# Reshaping a minibinder against a Bacillota metal-binding protein

The starting design was a helical minibinder of 64 residues, set against a metal-binding protein from an unclassified member of the Bacillota, or possibly one domain of it.

Target: MEIFLPDLKVRAGEAASYIFNEKLSECYDDFPDGGNLKLDVSACYRGNSVMISGSLEVEAPAVCSRCLTTFTHYFASEFSDVFTVSKSVPDEETAYALALEIAETMTVKGDYLYLDEYIRQMIILAQEYSPLCRPDCKGICAGCGADLNYESCRCKEKEQAVDVRLLKLKEFGLDN

Starting design: MDREGIEHALRTFAKSRGYDVFSLFRLVKLGIRRARDPEAFLATSIEIAEGFRPELAERLRRLQ

Here is the predicted structure of the unmutated complex.
């Protein structure tokens, strides 16, 4: 995911818009099971700084933290950050010194700004560590392993057992 | 973001970056700028880093 820097420079600080639609497995080793990324980016260049703002939307495979069902997890985030542009990667000590300052650094390769690492960081910070397949997922019973979304727990008994003869009467009766 | 969310983010990023301390430091700093309570986010990040990356914890204390 790249921005051609000269296009920003000629705009005299006016913002430019960029849309990226990417497969996560093609962009990042972190997502081997696939997923889709949509980015809307607004960028402007002023002095030796670039302002990056916009939104991301991700659809990726996940495992429900309660019922362990595989599902497609959707999440979105907004971002707004300012970077100092640099043509070279600083050494480790210089990099730490710059990171103690307010401004971060974004590296240019040729005439291009590469957003890939920044967006990867945004995705990791936006991703929910305990995703749910549904907001009201009931999960799995720890005792018997039942998926409580579709079955009743088998290991919990009622406080008082119902008389077996009474259950048989209900079975033969037309009660609801 | 709660403690478990911060730990998940740090460990996920560390896994893909081969435990590069500077990259983790930048991730925490970026998280601080997004946090509702930046001081709590940083303090929690330091506690988590002590458990798997003491050098990261040391570097993060310089932000306090």
């Amino acid at each position: 995911m790249e921005i051609f820097l000269p296009d920003l420079k000629v705009r005299a600080g006016e913002a430019a818009s960029y849309i990226f639609n990417e497969k996560l497995s093609e962009c990042y080793d972190d997502f081997p099971d696939g997923g889709n990324l949509k980015l809307d980016v607004s960028a402007c260049y002023r002095g030796n700084s670039v302002m990056i703002s916009g939104s991301l939307e991700v659809e990726a495979p996940a495992v429900c933290s309660r019922c362990l069902t595989t599902f497609t997890h959707y999440f979105a985030s907004e971002f707004s950050d300012v970077f100092t542009v640099s043509k070279s990667v600083p050494d480790e000590e210089t990099a730490y010194a710059l990171a103690l300052e307010i401004a971060e650094t974004m590296t240019v390769k040729g005439d291009y700004l590469y957003l890939d690492e920044y967006i990867r960081q945004m995705i990791i910070l936006a991703q929910e560590y305990s995703p749910l397949c549904r907001p009201d997922c009931k999960g799995i019973c720890a005792g018997c392993g039942a998926d409580l979304n579709y079955e009743s727990c088998r290991c919990k008994e009622k406080e008082q057992a119902v008389d077996v003869r009474l259950l048989k009467l209900k079975e033969f009766g037309l009660d609801n | 973001m709660d403690r478990e969310g911060i730990e998940h983010a740090l460990r996920t990023f560390a896994k893909s970056r081969g435990y590069d301390v500077f990259s983790l430091f930048r991730l925490v700093k970026l998280g601080i700028r997004r946090a509702r309570d930046p001081e709590a986010f940083l303090a929690t990040s330091i506690e988590i880093a002590e458990g798997f990356r003491p050098e990261l914890a040391e570097r993060l204390r310089r932000l306090q």

The binder lay mainly across two helical stretches of the target. From its first helix, F13, S16 and R17 met the target's E117 to I124, while E4 and H8 rested on the target's Y129. Its second helix placed F22 and F25 near the target's Y96 and A99, set L27 and L30 around the target's Q121, and reached a target strand with R33 and R34. Its fourth helix added R59 and L63 against the target's Y96 and L100.

All structures and effects described here came from comparing computed models, and none was measured.

## 1. E4->Y

The first candidate put a tyrosine at E4, which lay against the target's Y129. Our calculations indicated that this disfavored complex formation. No reliable pose emerged, so the contacts offered no explanation, although two aromatic rings can in principle pack well together.

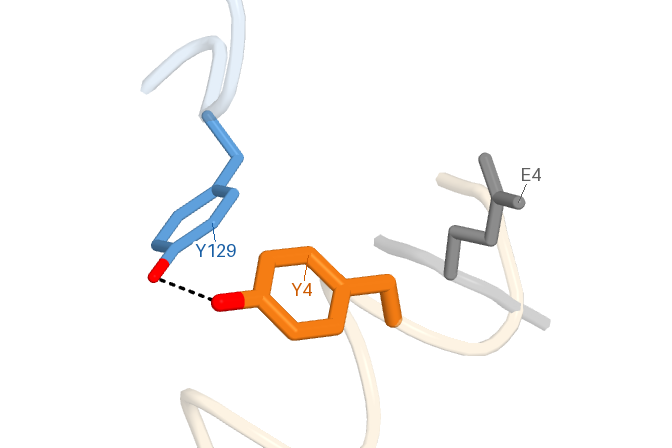
E4->Y beside the target's Y129, with the old side chain in gray, the new one in orange and target residues in blue. Each close-up shows one of several predicted models, with close polar atoms joined by dashes; a bond that most other predictions lack is treated as absent in the text.

## 2. L30->V

L30, in the binder's second helix, packed against the target's Y118, Q121 and M122. When introduced into this binder, valine was predicted to impair binding severely. The complex could not be placed with confidence. Valine is shorter and less comfortable in a helix, and probably could not fill the same space.

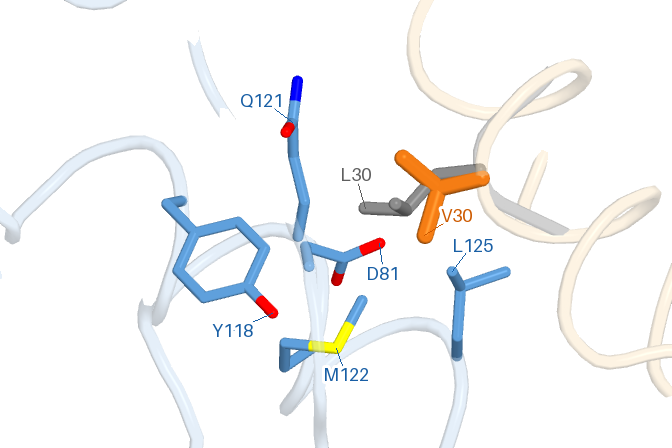
L30->V laid onto the earlier pose, with the target's D81, Y118, Q121, M122 and L125.

## 3. R17->L

R17, in the first helix, formed a salt bridge with the target's E117. R17->L, compared with the best design so far, was predicted to reduce affinity sharply. The model gave no dependable arrangement, but leucine cannot pair with a carboxylate, and the missing charge was a likely cause.

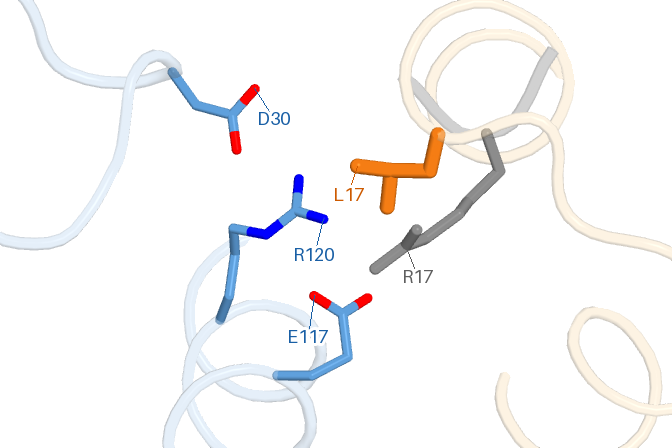
R17->L with the target's D30, E117 and R120.

## 4. R33->M

R33 reached from the second helix to make a salt bridge with D81 on a target strand. The calculations indicated that methionine here strongly disfavored the complex. The binder's position became uncertain. Methionine retains much of arginine's length and flexibility, which suggested that the charged tip was what mattered.

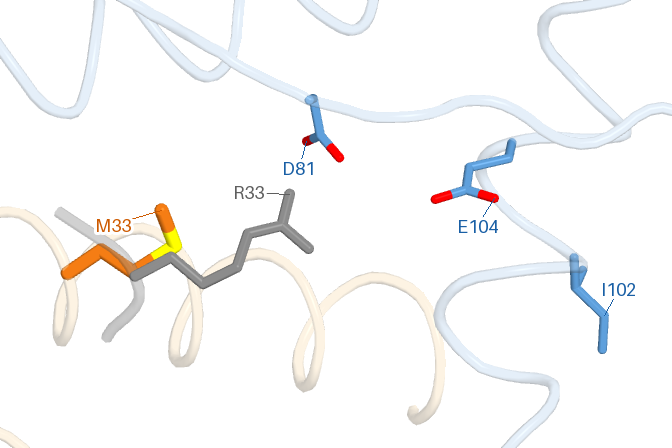
R33->M with the target's D81, I102 and E104.

## 5. S45->A

S45 sat in the third helix and made no lasting contact with the target. Replacing it with alanine was predicted to improve binding, and this candidate became the best design so far.

A45 made no steady contact either, yet the pose shifted. The binder's Y19 gained a hydrogen bond to the target's Q121, its F25 moved from the target's Y96 and A99 to E104, and its F22 left the target's A95. Alanine favors helices more than serine does and may have steadied the fold, but any such effect was indirect.

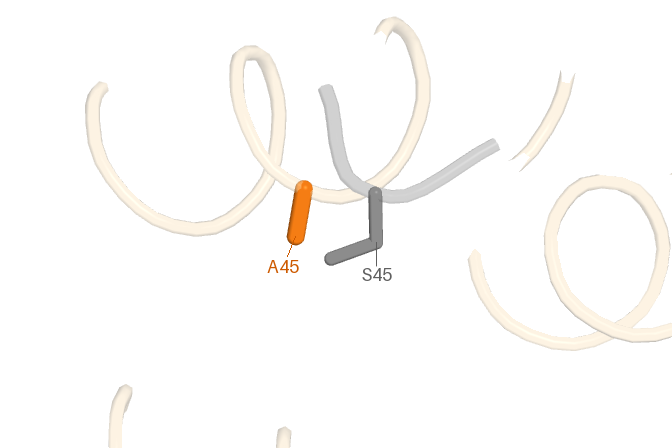
S45->A, with no target residue close enough to be drawn.

## 6. R33->I

With A45 in place, R33 paired with the target's D81 and hydrogen-bonded to the backbone of the target's S80. Isoleucine at this position was predicted to lower affinity greatly. No trustworthy pose was found. Like methionine, it could supply neither polar interaction, the probable reason for the loss.

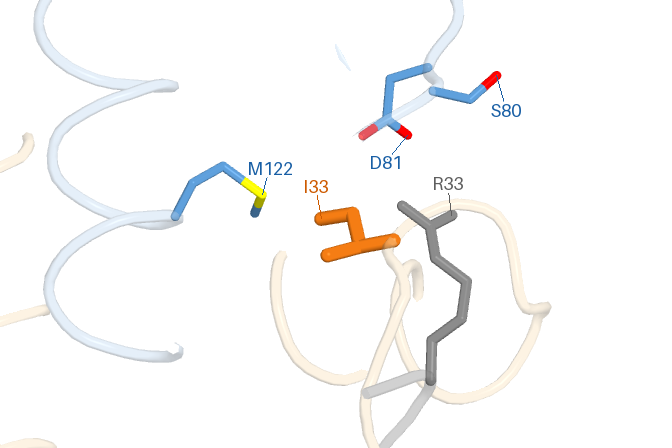
R33->I laid onto the earlier pose, with the target's S80, D81 and M122.

## 7. E4->H

E4 still rested on the target's Y129, and this candidate exchanged it for histidine. Our calculations indicated that complex formation was heavily disfavored. Again there was no reliable pose to inspect. Both ring replacements removed a negative charge near the start of a helix, where it is often stabilizing, so the cost may have lain partly within the binder.

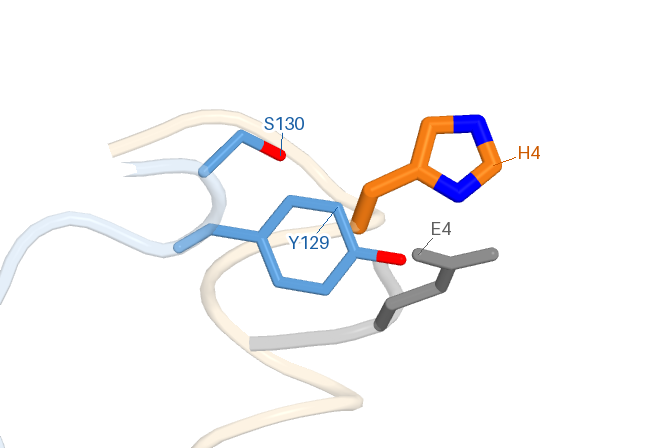
E4->H with the target's Y129 and S130.

## 8. F22->R

F22, early in the second helix, now packed on the target's A99 and L100. Introducing arginine was predicted to impair binding badly, and the model could not settle on a complex. This particular design may have relied on the ring to cover that nonpolar patch, a job poorly suited to a charged group.

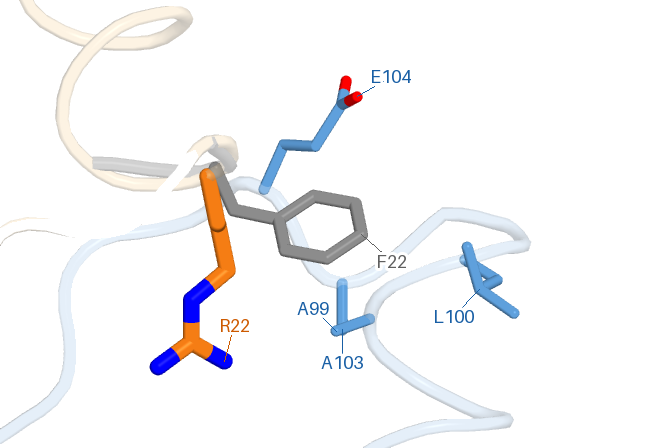
F22->R laid onto the earlier pose, with the target's A99, L100, A103 and E104.

## 9. S16->W

S16, in the first helix, hydrogen-bonded to the target's R120. S16->W, compared with the best design so far, was predicted to weaken affinity greatly. The placement was too uncertain to read. Tryptophan removed the hydroxyl and probably crowded a site suited to a small polar residue.

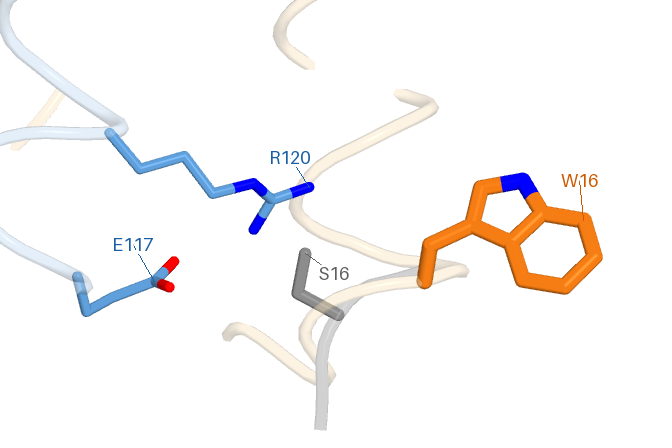
S16->W laid onto the earlier pose, with the target's E117 and R120.

## 10. L30->G

In the current pose, L30 lay against the target's Q121 and M122. The calculations indicated that glycine there strongly disfavored the complex.

G30 only grazed the target's L125, and the binder shifted. Its F13 picked up contacts with the target's E117 and R120, but its Y19 lost hold of E117 and Q121, and its R17 came near the like-charged R120. As with valine, lost nonpolar bulk and a less stable helix were plausible causes.

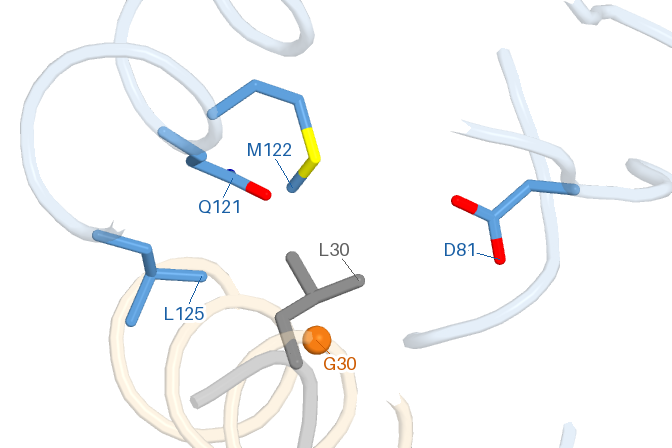
L30->G with the target's D81, Q121, M122 and L125.

## 11. F25->Y

F25, in the second helix, packed against the target's E104. Adding a hydroxyl to make tyrosine was predicted to impair binding.

The binder moved, and Y25 lay on the target's A99, L100 and A103. Its S16 and R17 gained polar contacts with the target's D30 and E117, respectively, while its Y19 lost the hydrogen bond to the target's Q121. The hydroxyl may have suited that nonpolar patch poorly, but the contacts did not clearly explain the decline.

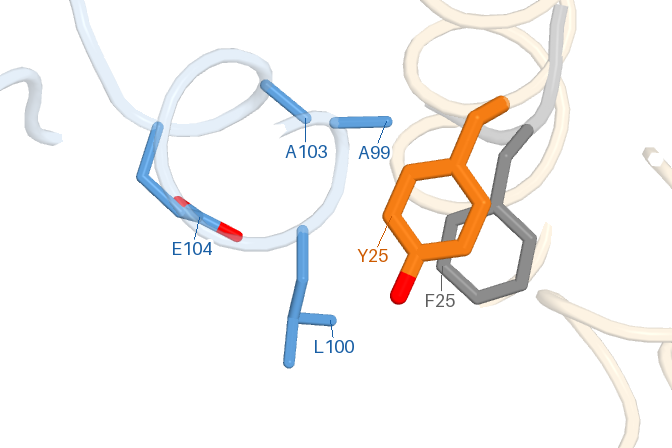
F25->Y with the target's A99, L100, A103 and E104.

## 12. F25->W

The next candidate replaced the same phenylalanine, beside the target's E104, with tryptophan. This was predicted to reduce affinity steeply relative to the best design so far. No convincing pose remained, and the larger double ring may simply not have fitted.

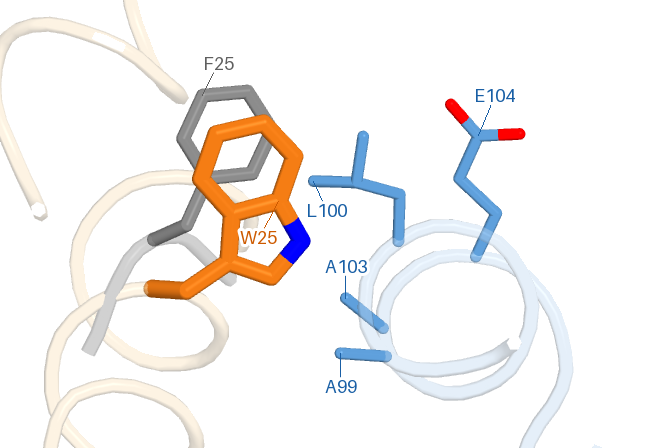
F25->W with the target's A99, L100, A103 and E104.

## 13. F25->L

Here F25 and its contact with the target's E104 gave way to leucine. Our calculations indicated that this strongly disfavored complex formation.

L25 packed on the target's Y96 and A99 in a shifted pose. The binder's S16, F22 and R26 gained contacts, but its Y19 again lost the target's Q121. With larger and smaller replacements all faring worse, this pose seemed to depend on phenylalanine's particular shape.

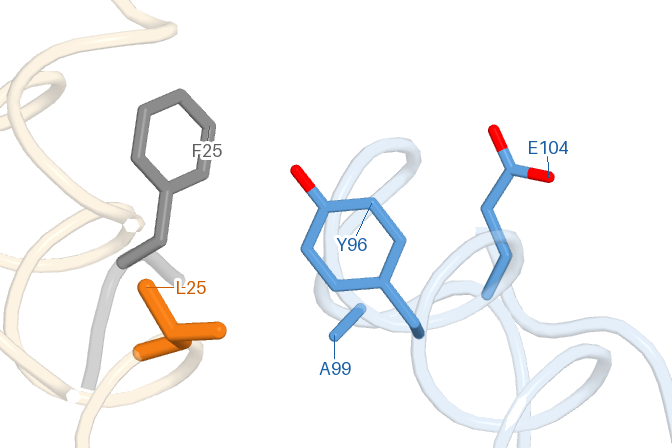
F25->L with the target's Y96, A99 and E104.

## 14. F13->D

F13, in the first helix, packed against the target's R120, Q121 and I124. When introduced into this binder, aspartate was predicted to improve binding greatly. The candidate, carrying both A45 and D13, became the best design so far.

D13 formed a salt bridge with the target's R120 and a hydrogen bond to its Q121. As the pose adjusted, the binder's T12 packed on the target's I124, S16 bonded to the target's D30, and R17 paired with the target's D29. The binder's Y19 gave up its contacts with the target's E117 and Q121. The ring had been covering largely polar side chains, and a carboxylate probably complemented them better.

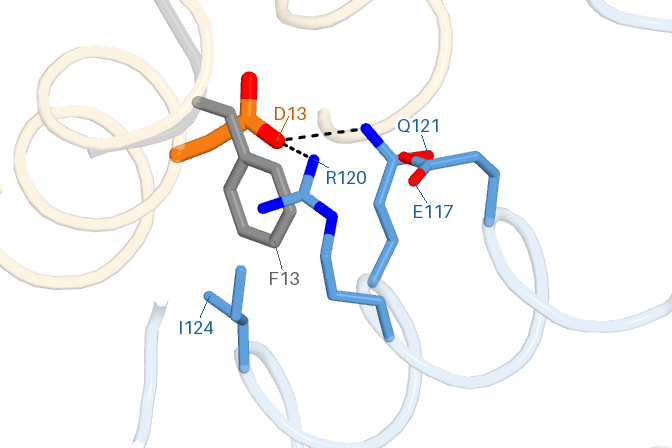
F13->D with the target's E117, R120, Q121 and I124.

## 15. L30->N

L30 now packed on the target's Y118 and M122. Asparagine, similar in size but polar, was predicted to reduce affinity sharply.

N30 hydrogen-bonded to the target's Q121 and still touched M122, but no longer Y118. The binder shifted, and its R26, L27 and R34 lost packing on the target's A103, I124 and M122, respectively. A new hydrogen bond apparently could not substitute for leucine's nonpolar fit.

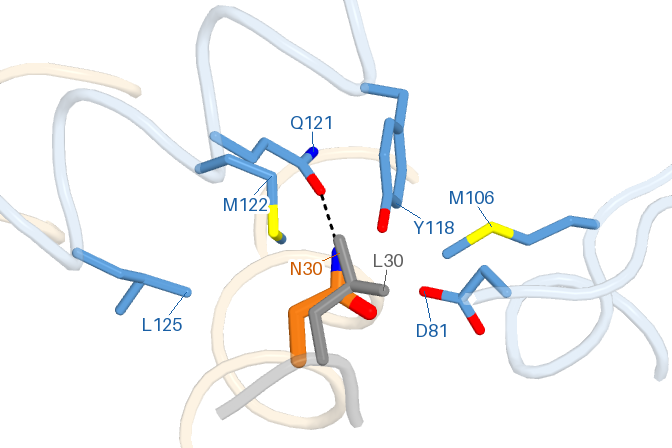
L30->N with the target's D81, M106, Y118, Q121, M122 and L125.

## 16. F25->L

In the D13 design, F25 lay on the target's A99, L100 and A103. The calculations indicated that leucine was now roughly neutral toward complex formation, and it was not carried forward.

L25 made no persistent target contact, and the binder's R26 and L27 lost packing on the target's A103 and I124. The same replacement had been very costly before, so the polar contacts around D13 may have made the pose less dependent on this ring.

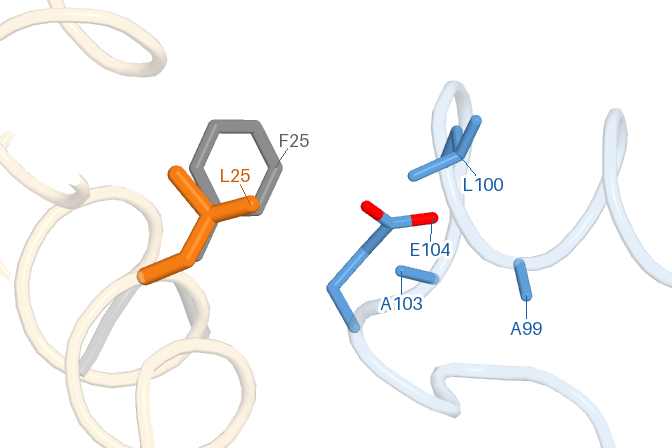
F25->L with the target's A99, L100, A103 and E104.

## 17. R33->L

R33 still made its salt bridge with the target's D81. Leucine in its place was predicted to impair binding severely, and no credible pose survived. Methionine, isoleucine and leucine had now fared alike despite their different shapes, pointing to a need for the charge even with D13 present.

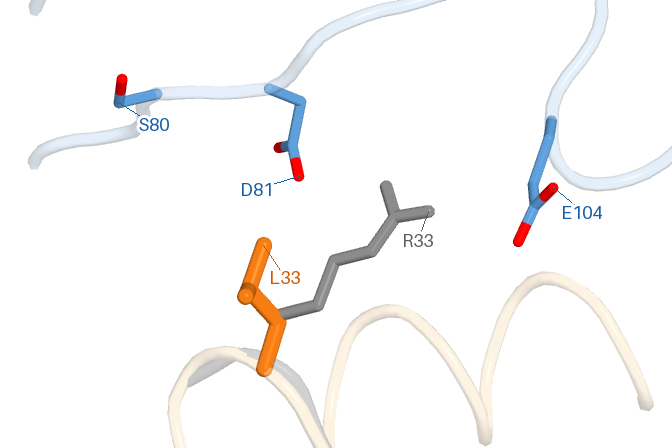
R33->L laid onto the earlier pose, with the target's S80, D81 and E104.

## 18. R34->K

The neighboring R34 hydrogen-bonded to the target's S77 and packed on its M122. R34->K, compared with the best design so far, was predicted to leave affinity about the same, and arginine was retained.

K34 kept both contacts and added a hydrogen bond to the backbone of the target's E78. A long aliphatic stem ending in a charged donor seemed sufficient, whichever residue supplied it.

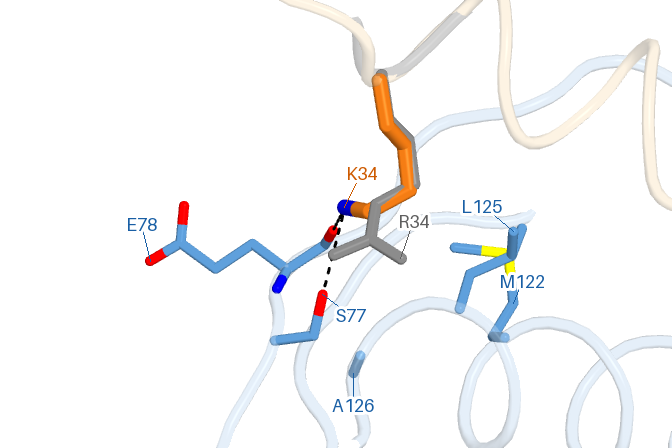
R34->K with the target's S77, E78, M122, L125 and A126.

## 19. F22->R

F22 packed on the target's A95 and A99 in the D13 design. Our calculations indicated that arginine was approximately neutral toward complex formation, so the best design so far stood.

R22 held no steady contact with the target. As at position 25, a ring that had mattered earlier appeared dispensable, perhaps because the first helix now held the pose more securely.

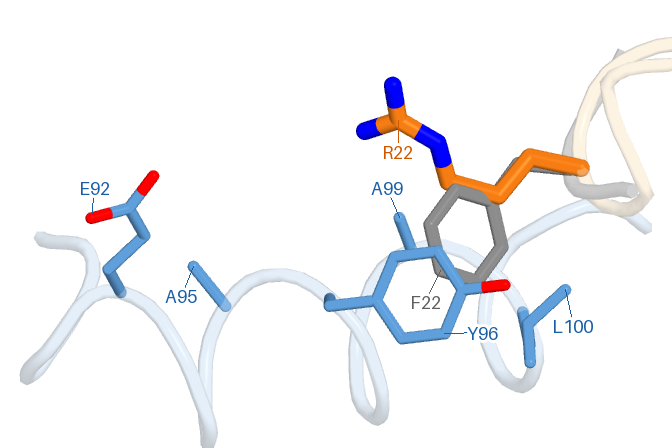
F22->R with the target's E92, A95, Y96, A99 and L100.

## The best design and what this target wants

The best design overall carried F13->D/S45->A. It was predicted to bind far better than the starting design, and its interface was modelled with confidence.

Final design: MDREGIEHALRTDAKSRGYDVFSLFRLVKLGIRRARDPEAFLATAIEIAEGFRPELAERLRRLQ

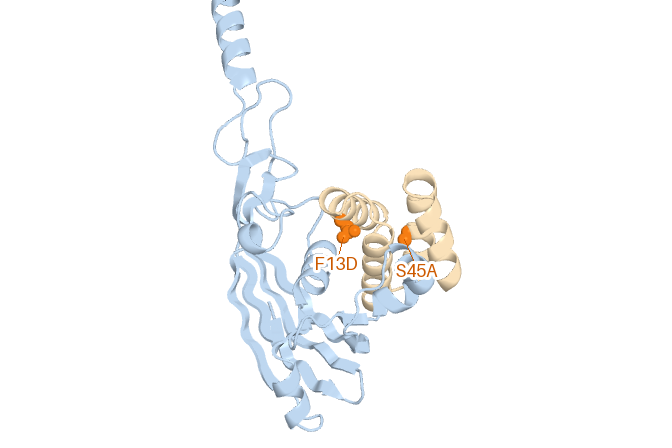
The final complex, with the target in pale blue, the binder in pale orange and the side chains that differ from the start as orange spheres.

The predictions favored a nonpolar center flanked by matched charges. On the first helix, they preferred aspartate to phenylalanine at position 13, facing the target's R120 and Q121. Beside it, a small hydrogen-bonding residue at 16 and arginine at 17 served the target's R120 and its acidic D29, D30 and E117. On the second helix, they favored leucine at 30 against the target's Y118 and M122, arginine at 33 for the target's D81, and either arginine or lysine at 34 near the target's S77. Away from the interface, alanine was preferred to serine at 45.

The replacements to avoid, by these calculations, were nonpolar residues at 17 or 33, smaller or polar residues at 30, tryptophan at 16, and tyrosine or histidine in place of E4. Phenylalanine remained the safest choice at 22 and 25, over the target's patch around A99, although arginine at 22 and leucine at 25 were each tolerated once D13 was present. A side chain's predicted worth therefore depended on how the rest of the interface was held.